A surface crowded with aspartates and glutamates poses a double problem: a binder must find partners for the carboxylates it covers while also fitting the aromatic and aliphatic side chains between them. The target here, an SMI1 / KNR4 family (SUKH-1) protein from Tenacibaculum, presented such a surface to a 73-residue, three-helix minibinder.

Target sequence: MKITDSIEKISPDKFGQFVKVYDLNLPNSYTEFILQNNGGYPDKSNFYSKKVGLDFDFDFFYSIDLEYKGNDVLDALDDLVTVNEIIDDYQIEEKELSEFLYPFGQNSGGATYCISTKDEDYGTVYLHYWDGSSLQYVCGSFEEFIEGLK

Starting binder: LDLFPGRTPRDRRSDEAAFRRHLALAAWILRRAEEKGADVEEVGRRIGDYLYNRYVRGSSPEERRERRSRYRR

Co-folded model of the target and the binder:
């Protein structure tokens, strides 16, 4: 898989500070990936999930830039927090979105791919749809997702 | 009107994608607030303030970390 338009690589030390500051427990496969490819557009754009029986389109990987205002990962994390705060404050829905979703990329429609860091389903990849704040299971790990992009 | 002035081509596509995300979120939340009898003007103001802080004022790393701590609480 070839990735274009990555930003400057994040150093292992800076990534370590990021995960510590935000209390993240990320899968090793993602950590290895993000240290080599800080965001960008893959030359593969489709994932077929055998378990779901559906194709999932993919647009680009989110970048991490701790000194730049447009940090893709932190922006999506802030959006997830904001949607839950509004849901809770105004009782928009009775269900709550998981506190343990880590956003790593998106499809062309803006739906966000997330890794679960919750113990019960750790490493599971979901696609979050903002219109309805709903989760769709995609596959069991980030490694499976990356190896399955075609 | 350029919603994302002074950005690189990579940043503009990322910003456009975020904008689509925010449009979908805002449309759904405002519709849902109306259906639930919530104060739609207040909800709209809350979303507007969030977007203003994101795209105009900016948020410090400390502010972003604090918001995440409250979410996980």
């Amino acid at each position: 898989m070839k990735i274009t338009d990555s930003i400057e690589k994040i150093s292992p030390d800076k990534f370590g500070q990021f995960v510590k500051v935000y209390d993240l427990n990320l899968p090793n496969s993602y950590t290895e990936f993000i240290l080599q490819n800080n965001g960008g557009y893959p030359d593969k754009s489709n994932f077929y999930s055998k378990k779901v029986g559906l194709d999932f389109d993919f647009d680009f990987f989110y970048s991490i830039d701790l000194e730049y205002k447009g940090n893709d990962v932190l922006d999506a994390l802030d959006d997830l927090v904001t949607v839950n705060e509004i849901i809770d404050d105004y009782q928009i829905e009775e269900k709550e979105l998981s506190e343990f979703l880590y956003p790593f990329g998106q499809n062309s429609g803006g739906a966000t791919y997330c890794i679960s860091t919750k113990d019960e389903d750790y490493g599971t990849v979901y696609l979050h749809y903002w219109d309805g704040s709903s989760l769709q299971y995609v596959c069991g790990s980030f490694e499976e997702f990356i190896e399955g992009l075609k | 009107l350029d919603l994302f002035p002074g950005r690189t081509p990579r940043d503009r596509r990322s910003d456009e994608a975020a904008f689509r995300r925010h449009l979908a979120l805002a449309a759904w939340i405002l519709r849902r607030a109306e259906e639930k009898g919530a104060d739609v003007e207040e909800v709209g103001r809350r979303i507007g303030d969030y977007l203003y802080n994101r795209y105009v004022r900016g948020s410090s790393p400390e502010e972003r970390r604090e918001r995440r701590s409250r979410y996980r609480r």

All structures and binding effects were computed rather than measured, and may be mistaken. Each variant was compared with its parent, the best design up to that point.

## Position 32

The modeled complex suggested that R to K at position 32 left binding about the same as the parent's. In helix 1, lysine kept the contact with target I92 and the salt bridge to target E93, but lost arginine's hydrogen bond to the I92 backbone, which seemed dispensable.

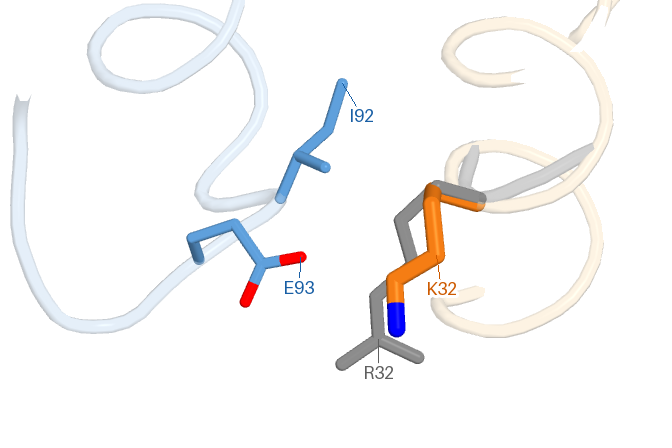
R to K at position 32 beside target I92 and E93, with the old side chain gray, the new one orange and target residues blue. Here and below, any dashes link polar atoms that lie close in one sampled model; the description keeps to bonds found in a majority of the models.

## Position 24

Swapped into the parent, A to Y at position 24 hardly altered predicted binding. This helix 1 alanine had only grazed target W130 and D131, whereas tyrosine lay against both. The added contact brought no evident net benefit.

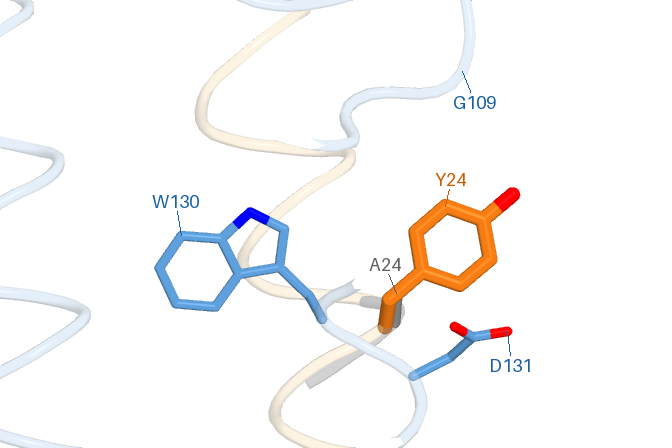
A to Y at position 24, with target G109, W130 and D131.

## Position 64

R to K at position 64 was predicted to be roughly neutral for binding. In helix 3, lysine still touched target L74 and paired with D75, but gave up the salt bridge to D78 and the hydrogen bond to the L74 backbone. New contacts from binder R20 and P61 may have compensated.

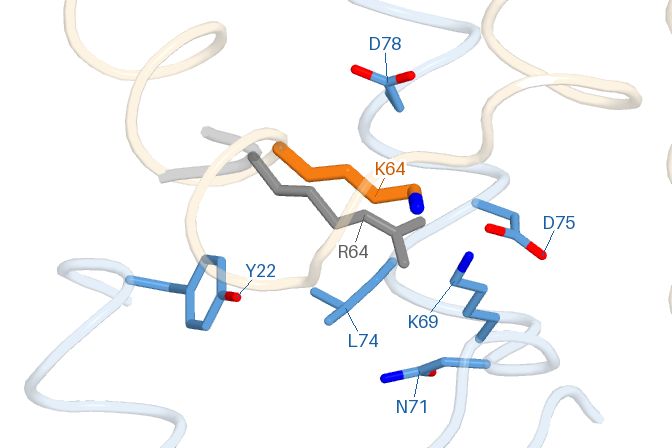
R to K at position 64, with target L74, D75 and D78.

## Positions 42 and 57

The model suggested that E to F at position 42, with R to L at position 57, left binding much as it was. Both sat in helix 2. Phenylalanine lost glutamate's hydrogen bond to target Y90 and scarcely reached the ring. Position 57 went from having no lasting partner to brushing target K69.

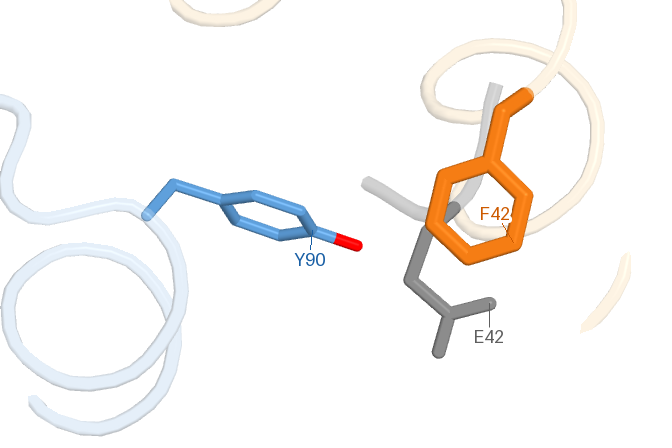
E to F at position 42, with target Y90.

## Position 68

Placed in the parent, R to Y at position 68 boosted predicted binding. This helix 3 arginine had touched target Y22 and hydrogen-bonded to its backbone. Tyrosine rested against both Y22 and L77 of the target, a nonpolar patch that plausibly suited a ring better than a charge. The swap was carried forward.

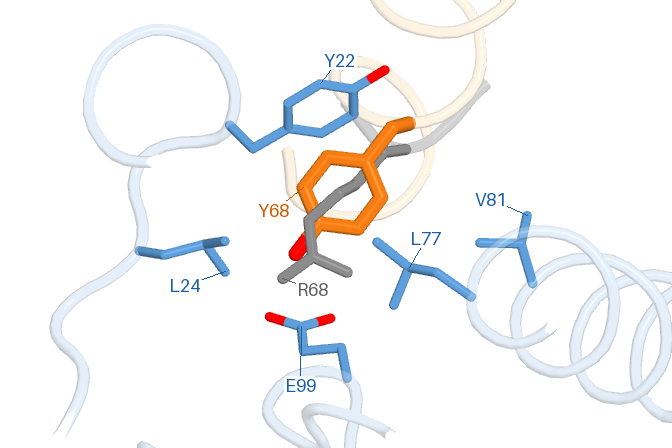
R to Y at position 68, with target Y22, L77 and V81.

## Position 21

R to Y at position 21 was expected to be detrimental to binding. From helix 1, arginine had paired with target D79 and hydrogen-bonded to Y62 and Q106. Tyrosine lost those links, stayed against target G110 and W130, and added contact with A111 and a hydrogen bond to the W130 backbone. A rigid ring may have been too bulky so near the target's main chain.

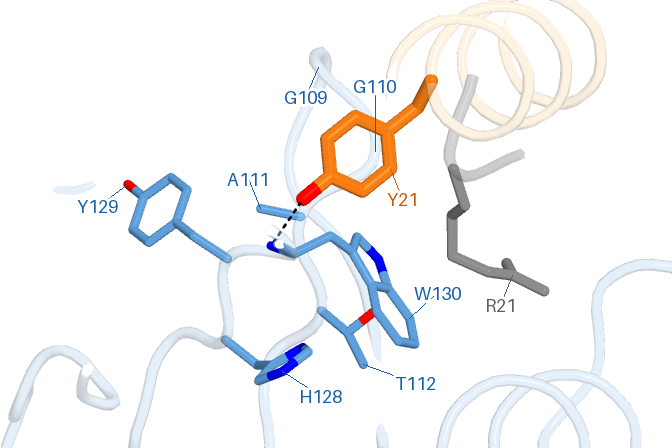
R to Y at position 21, with target G110, A111 and W130.

## Positions 25 and 65

The modeled complex suggested that L to A at position 25, with R to L at position 65, tightened binding greatly. In helix 1, alanine kept contact with target W130 and let go of V83. In helix 3, leucine met target V21 and Y22, as arginine had. Less crowding at 25 or a better nonpolar match at 65 could have helped, but neither swap was tested alone. Both entered the parent.

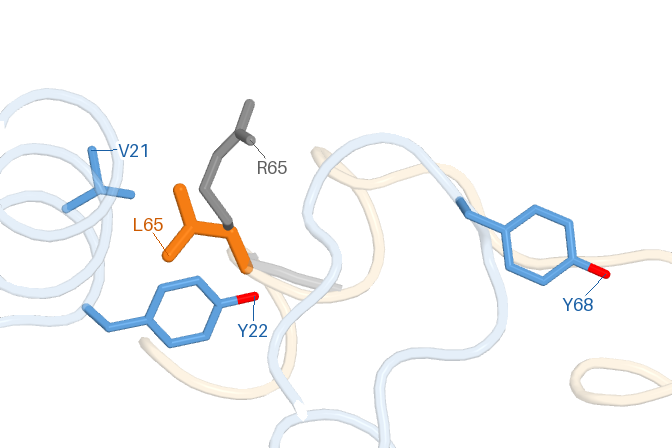
R to L at position 65, with target V21, Y22 and Y68.

## Position 47

Swapped into this parent, I to L at position 47 impaired predicted binding. In helix 2, leucine made fuller contact with target I86, which isoleucine had only skimmed, and binder I29 gained contact with target V83. These contacts did not explain the setback.

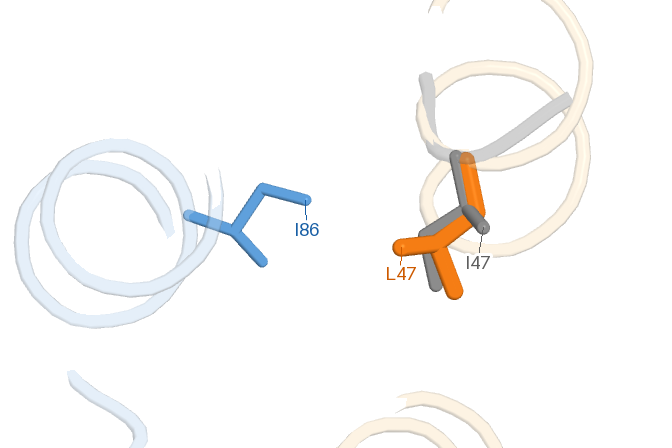
I to L at position 47, with target I86.

## Position 53

N to D at position 53 was computed to be about neutral for binding. Neither side chain held a lasting target contact from this spot in helix 2, which probably explained why an extra negative charge was tolerated.

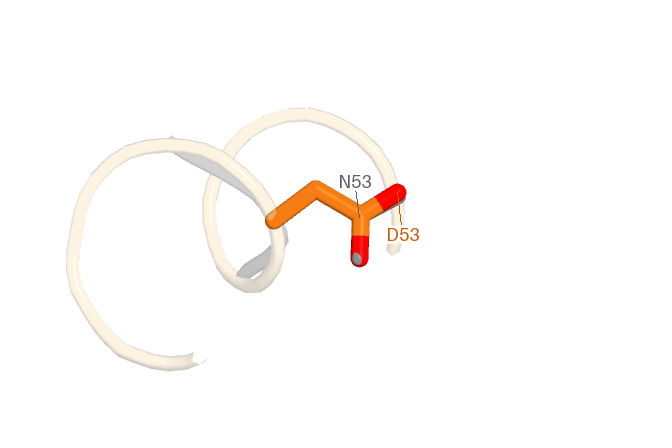
N to D at position 53, with no target residue near enough to draw.

## Position 21 again

The model indicated that R to A at position 21 tightened binding. Arginine's salt bridge to target D79 and hydrogen bond to Y62 disappeared, and alanine nestled against target G110 and W130. The binder shifted, losing some contacts while its F4, P5 and R10 gained others with target G70, Y68 and T4, respectively. The small side chain may have allowed a fit worth more than the salt bridge. This variant became the parent.

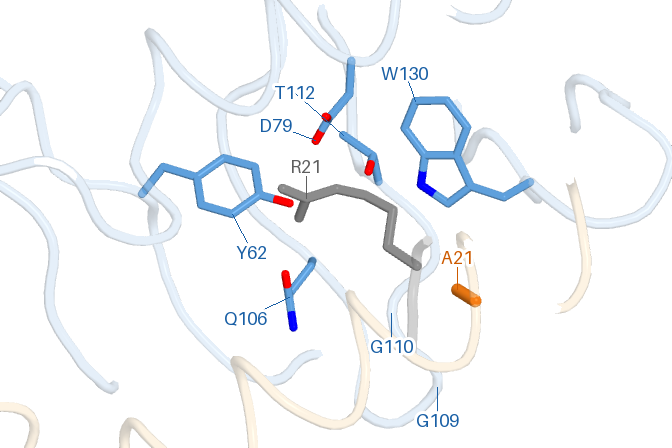
R to A at position 21, with target Y62, D79, G110 and W130.

## Position 14

Introduced into the parent, S to E at position 14 weakened predicted binding. This helix 1 serine had hydrogen-bonded to target Y41 and D59. Glutamate kept the bond to Y41 but not to D59, and binder F4, P5 and R10 lost contacts. A longer, acidic side chain probably sat poorly beside the aspartate.

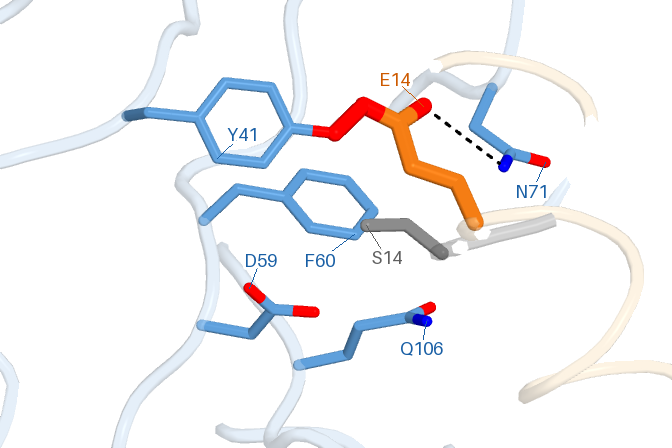
S to E at position 14, with target Y41, D59 and F60.

## Position 21 revisited

A to T at position 21 was predicted to be detrimental to binding. Threonine touched target G110 and W130 as alanine had, but binder F4, P5 and D11 lost contacts. With alanine also ahead of arginine, and tyrosine behind arginine, limited room seemed the best explanation.

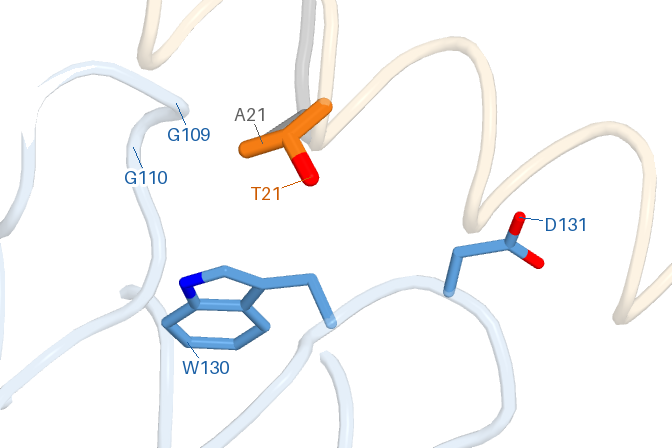
A to T at position 21, with target G110 and W130.

## Position 25

The modeled complex suggested that A to Y at position 25 loosened binding. Tyrosine kept alanine's contact with target W130 and reached V83, but binder W28 came away from target I87 and I92. The extra bulk may have displaced a more valuable neighbor.

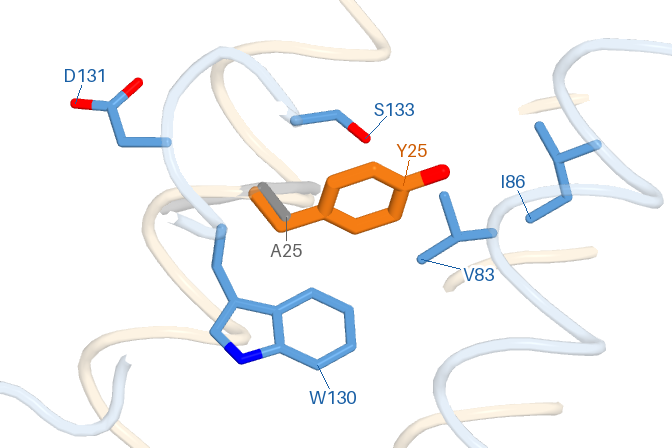
A to Y at position 25, with target V83 and W130.

## Position 24 again

Swapped into the current parent, A to Y at position 24 again made little difference to predicted binding. Alanine now rested on target D131, while tyrosine only brushed it, suggesting that the ring had found no pocket.

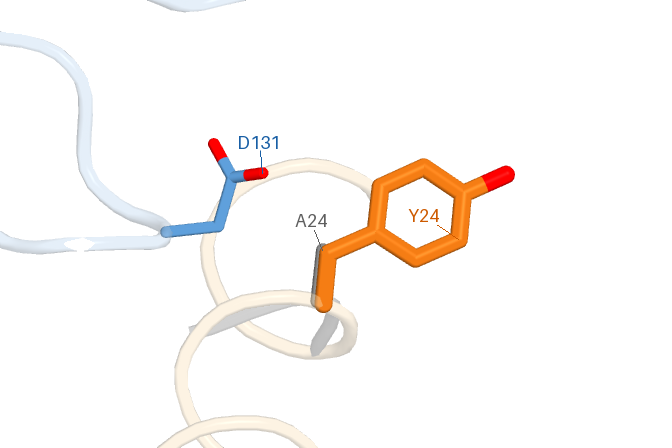
A to Y at position 24, with target D131.

## Position 28

W to N at position 28 was expected to harm binding. From helix 1, tryptophan had spread across target I87, I92, E93, G132 and S133. Asparagine instead hydrogen-bonded to target D131, and neighboring contacts rearranged. A small amide apparently could not replace the broad face of the indole.

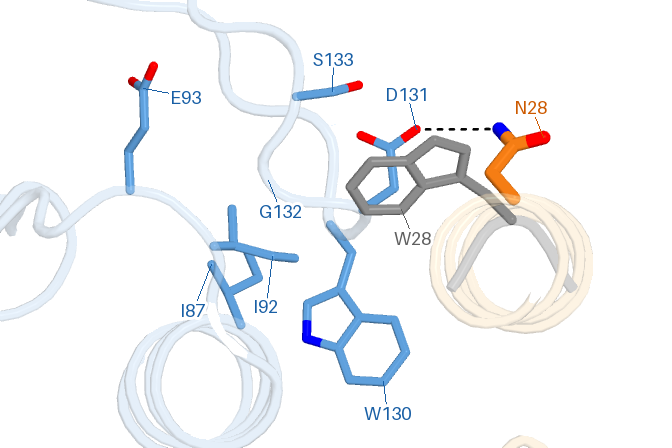
W to N at position 28, with target I87, I92, E93 and D131.

## Position 29

The model suggested that I to K at position 29 loosened binding severely. This helix 1 isoleucine had sat against target I87 and I92. Lysine touched target V83 instead, and contacts near the binder's N terminus were lost. The likely cost was placing a charge among hydrophobic side chains with no acid to pair with.

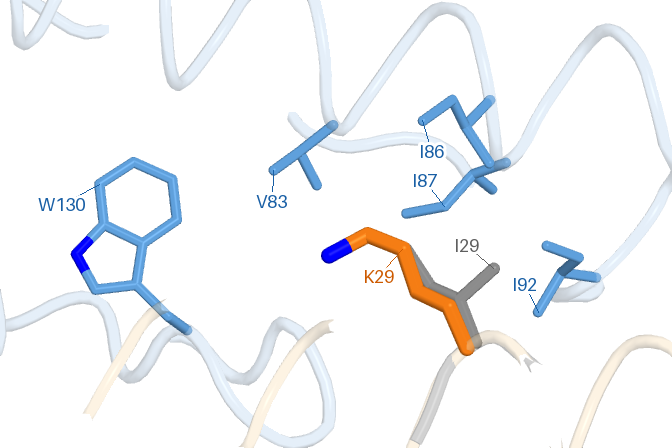
I to K at position 29, with target V83, I87 and I92.

## Position 24 revisited

Placed in the parent, A to V at position 24 left predicted binding essentially unaltered. Valine met target D131 just as alanine had. Together with the tyrosine variants, this pointed to a position tolerant of size.

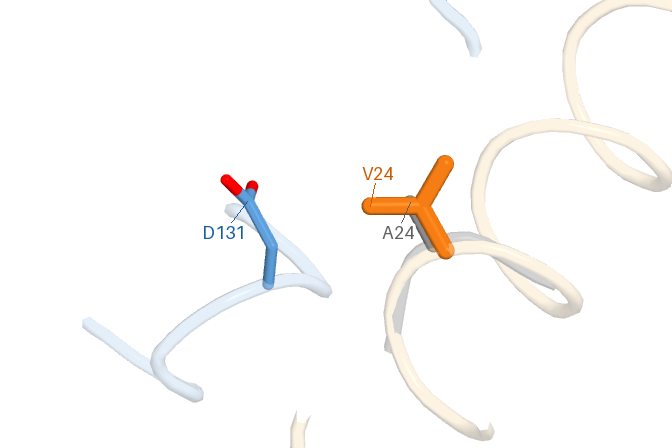
A to V at position 24, with target D131.

## Position 7

R to N at position 7 was predicted to be detrimental to binding. From the binder's N-terminal loop, arginine had lain against target Y68 and hydrogen-bonded to the backbone of target G70. Asparagine, probably too short, held neither, and binder F4, P5 and R10 also lost contacts.

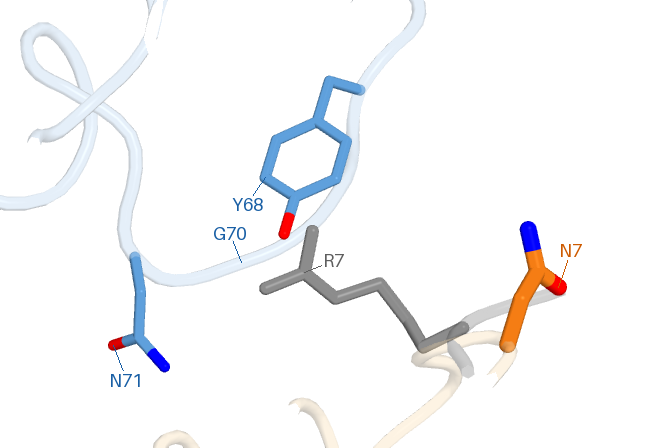
R to N at position 7, with target Y68, G70 and N71.

## Positions 6 and 10

The modeled complex suggested that G to I at position 6, with R to E at position 10, loosened binding. In the loop, isoleucine lost glycine's faint contact with target Y68. In helix 1, arginine had paired with target D5 and engaged T4 and Y41, whereas glutamate set a negative charge beside D5. Repulsion was a plausible cause, though the two swaps were not separated.

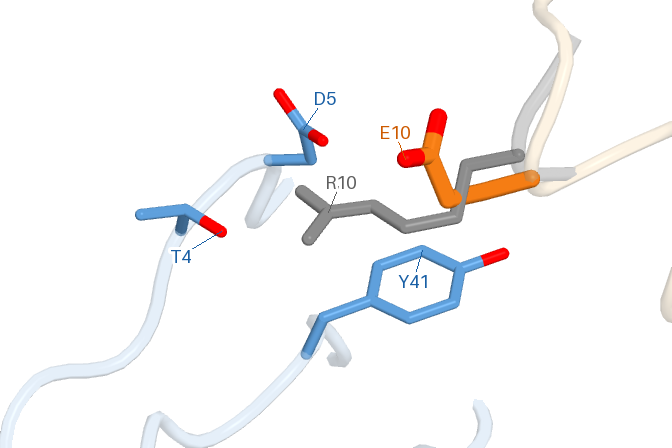
R to E at position 10, with target T4, D5 and Y41.

## The resulting design

The best design carried R to A at position 21, L to A at position 25, R to L at position 65 and R to Y at position 68. Its predicted binding was far better than the starting binder's, and its interface was modeled with confidence.

Final sequence: LDLFPGRTPRDRRSDEAAFRAHLAAAAWILRRAEEKGADVEEVGRRIGDYLYNRYVRGSSPEERLERYSRYRR

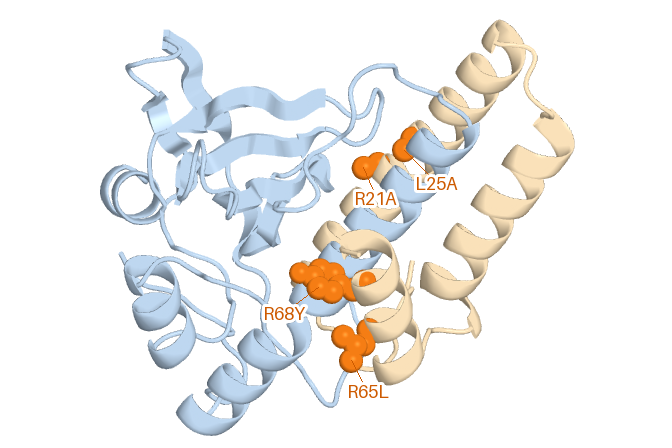
The whole final complex, with the target pale blue, the binder pale orange and side chains that differ from the start as orange spheres.

## What the target wanted

The predictions favored a helix 1 with a broad aromatic at 28 and a hydrophobic side chain at 29, covering target I87 and I92. Facing target W130, they favored alanine at 21 and, less certainly, at 25. Toward the N terminus, they preferred a small hydrogen-bonding residue at 14, arginine at 7 and probably arginine at 10. In helix 3, tyrosine at 68 suited the patch around target Y22, and leucine at 65 may have too.

Binder R32, R46, R54, R64, R67 and R70 paired with the target's acids, with lysine serving about as well at 32 and 64. Binder H22 and Y50 hydrogen-bonded to target D79, and binder Y71 to target D88, though these positions were never varied. Positions 24, 42, 53 and 57 tolerated the swaps tried.

The predictions disfavored bulk at 21, a large ring at 25, a small polar residue at 28, leucine at 47, acids beside target D59 and probably D5, and above all a charged lysine at 29.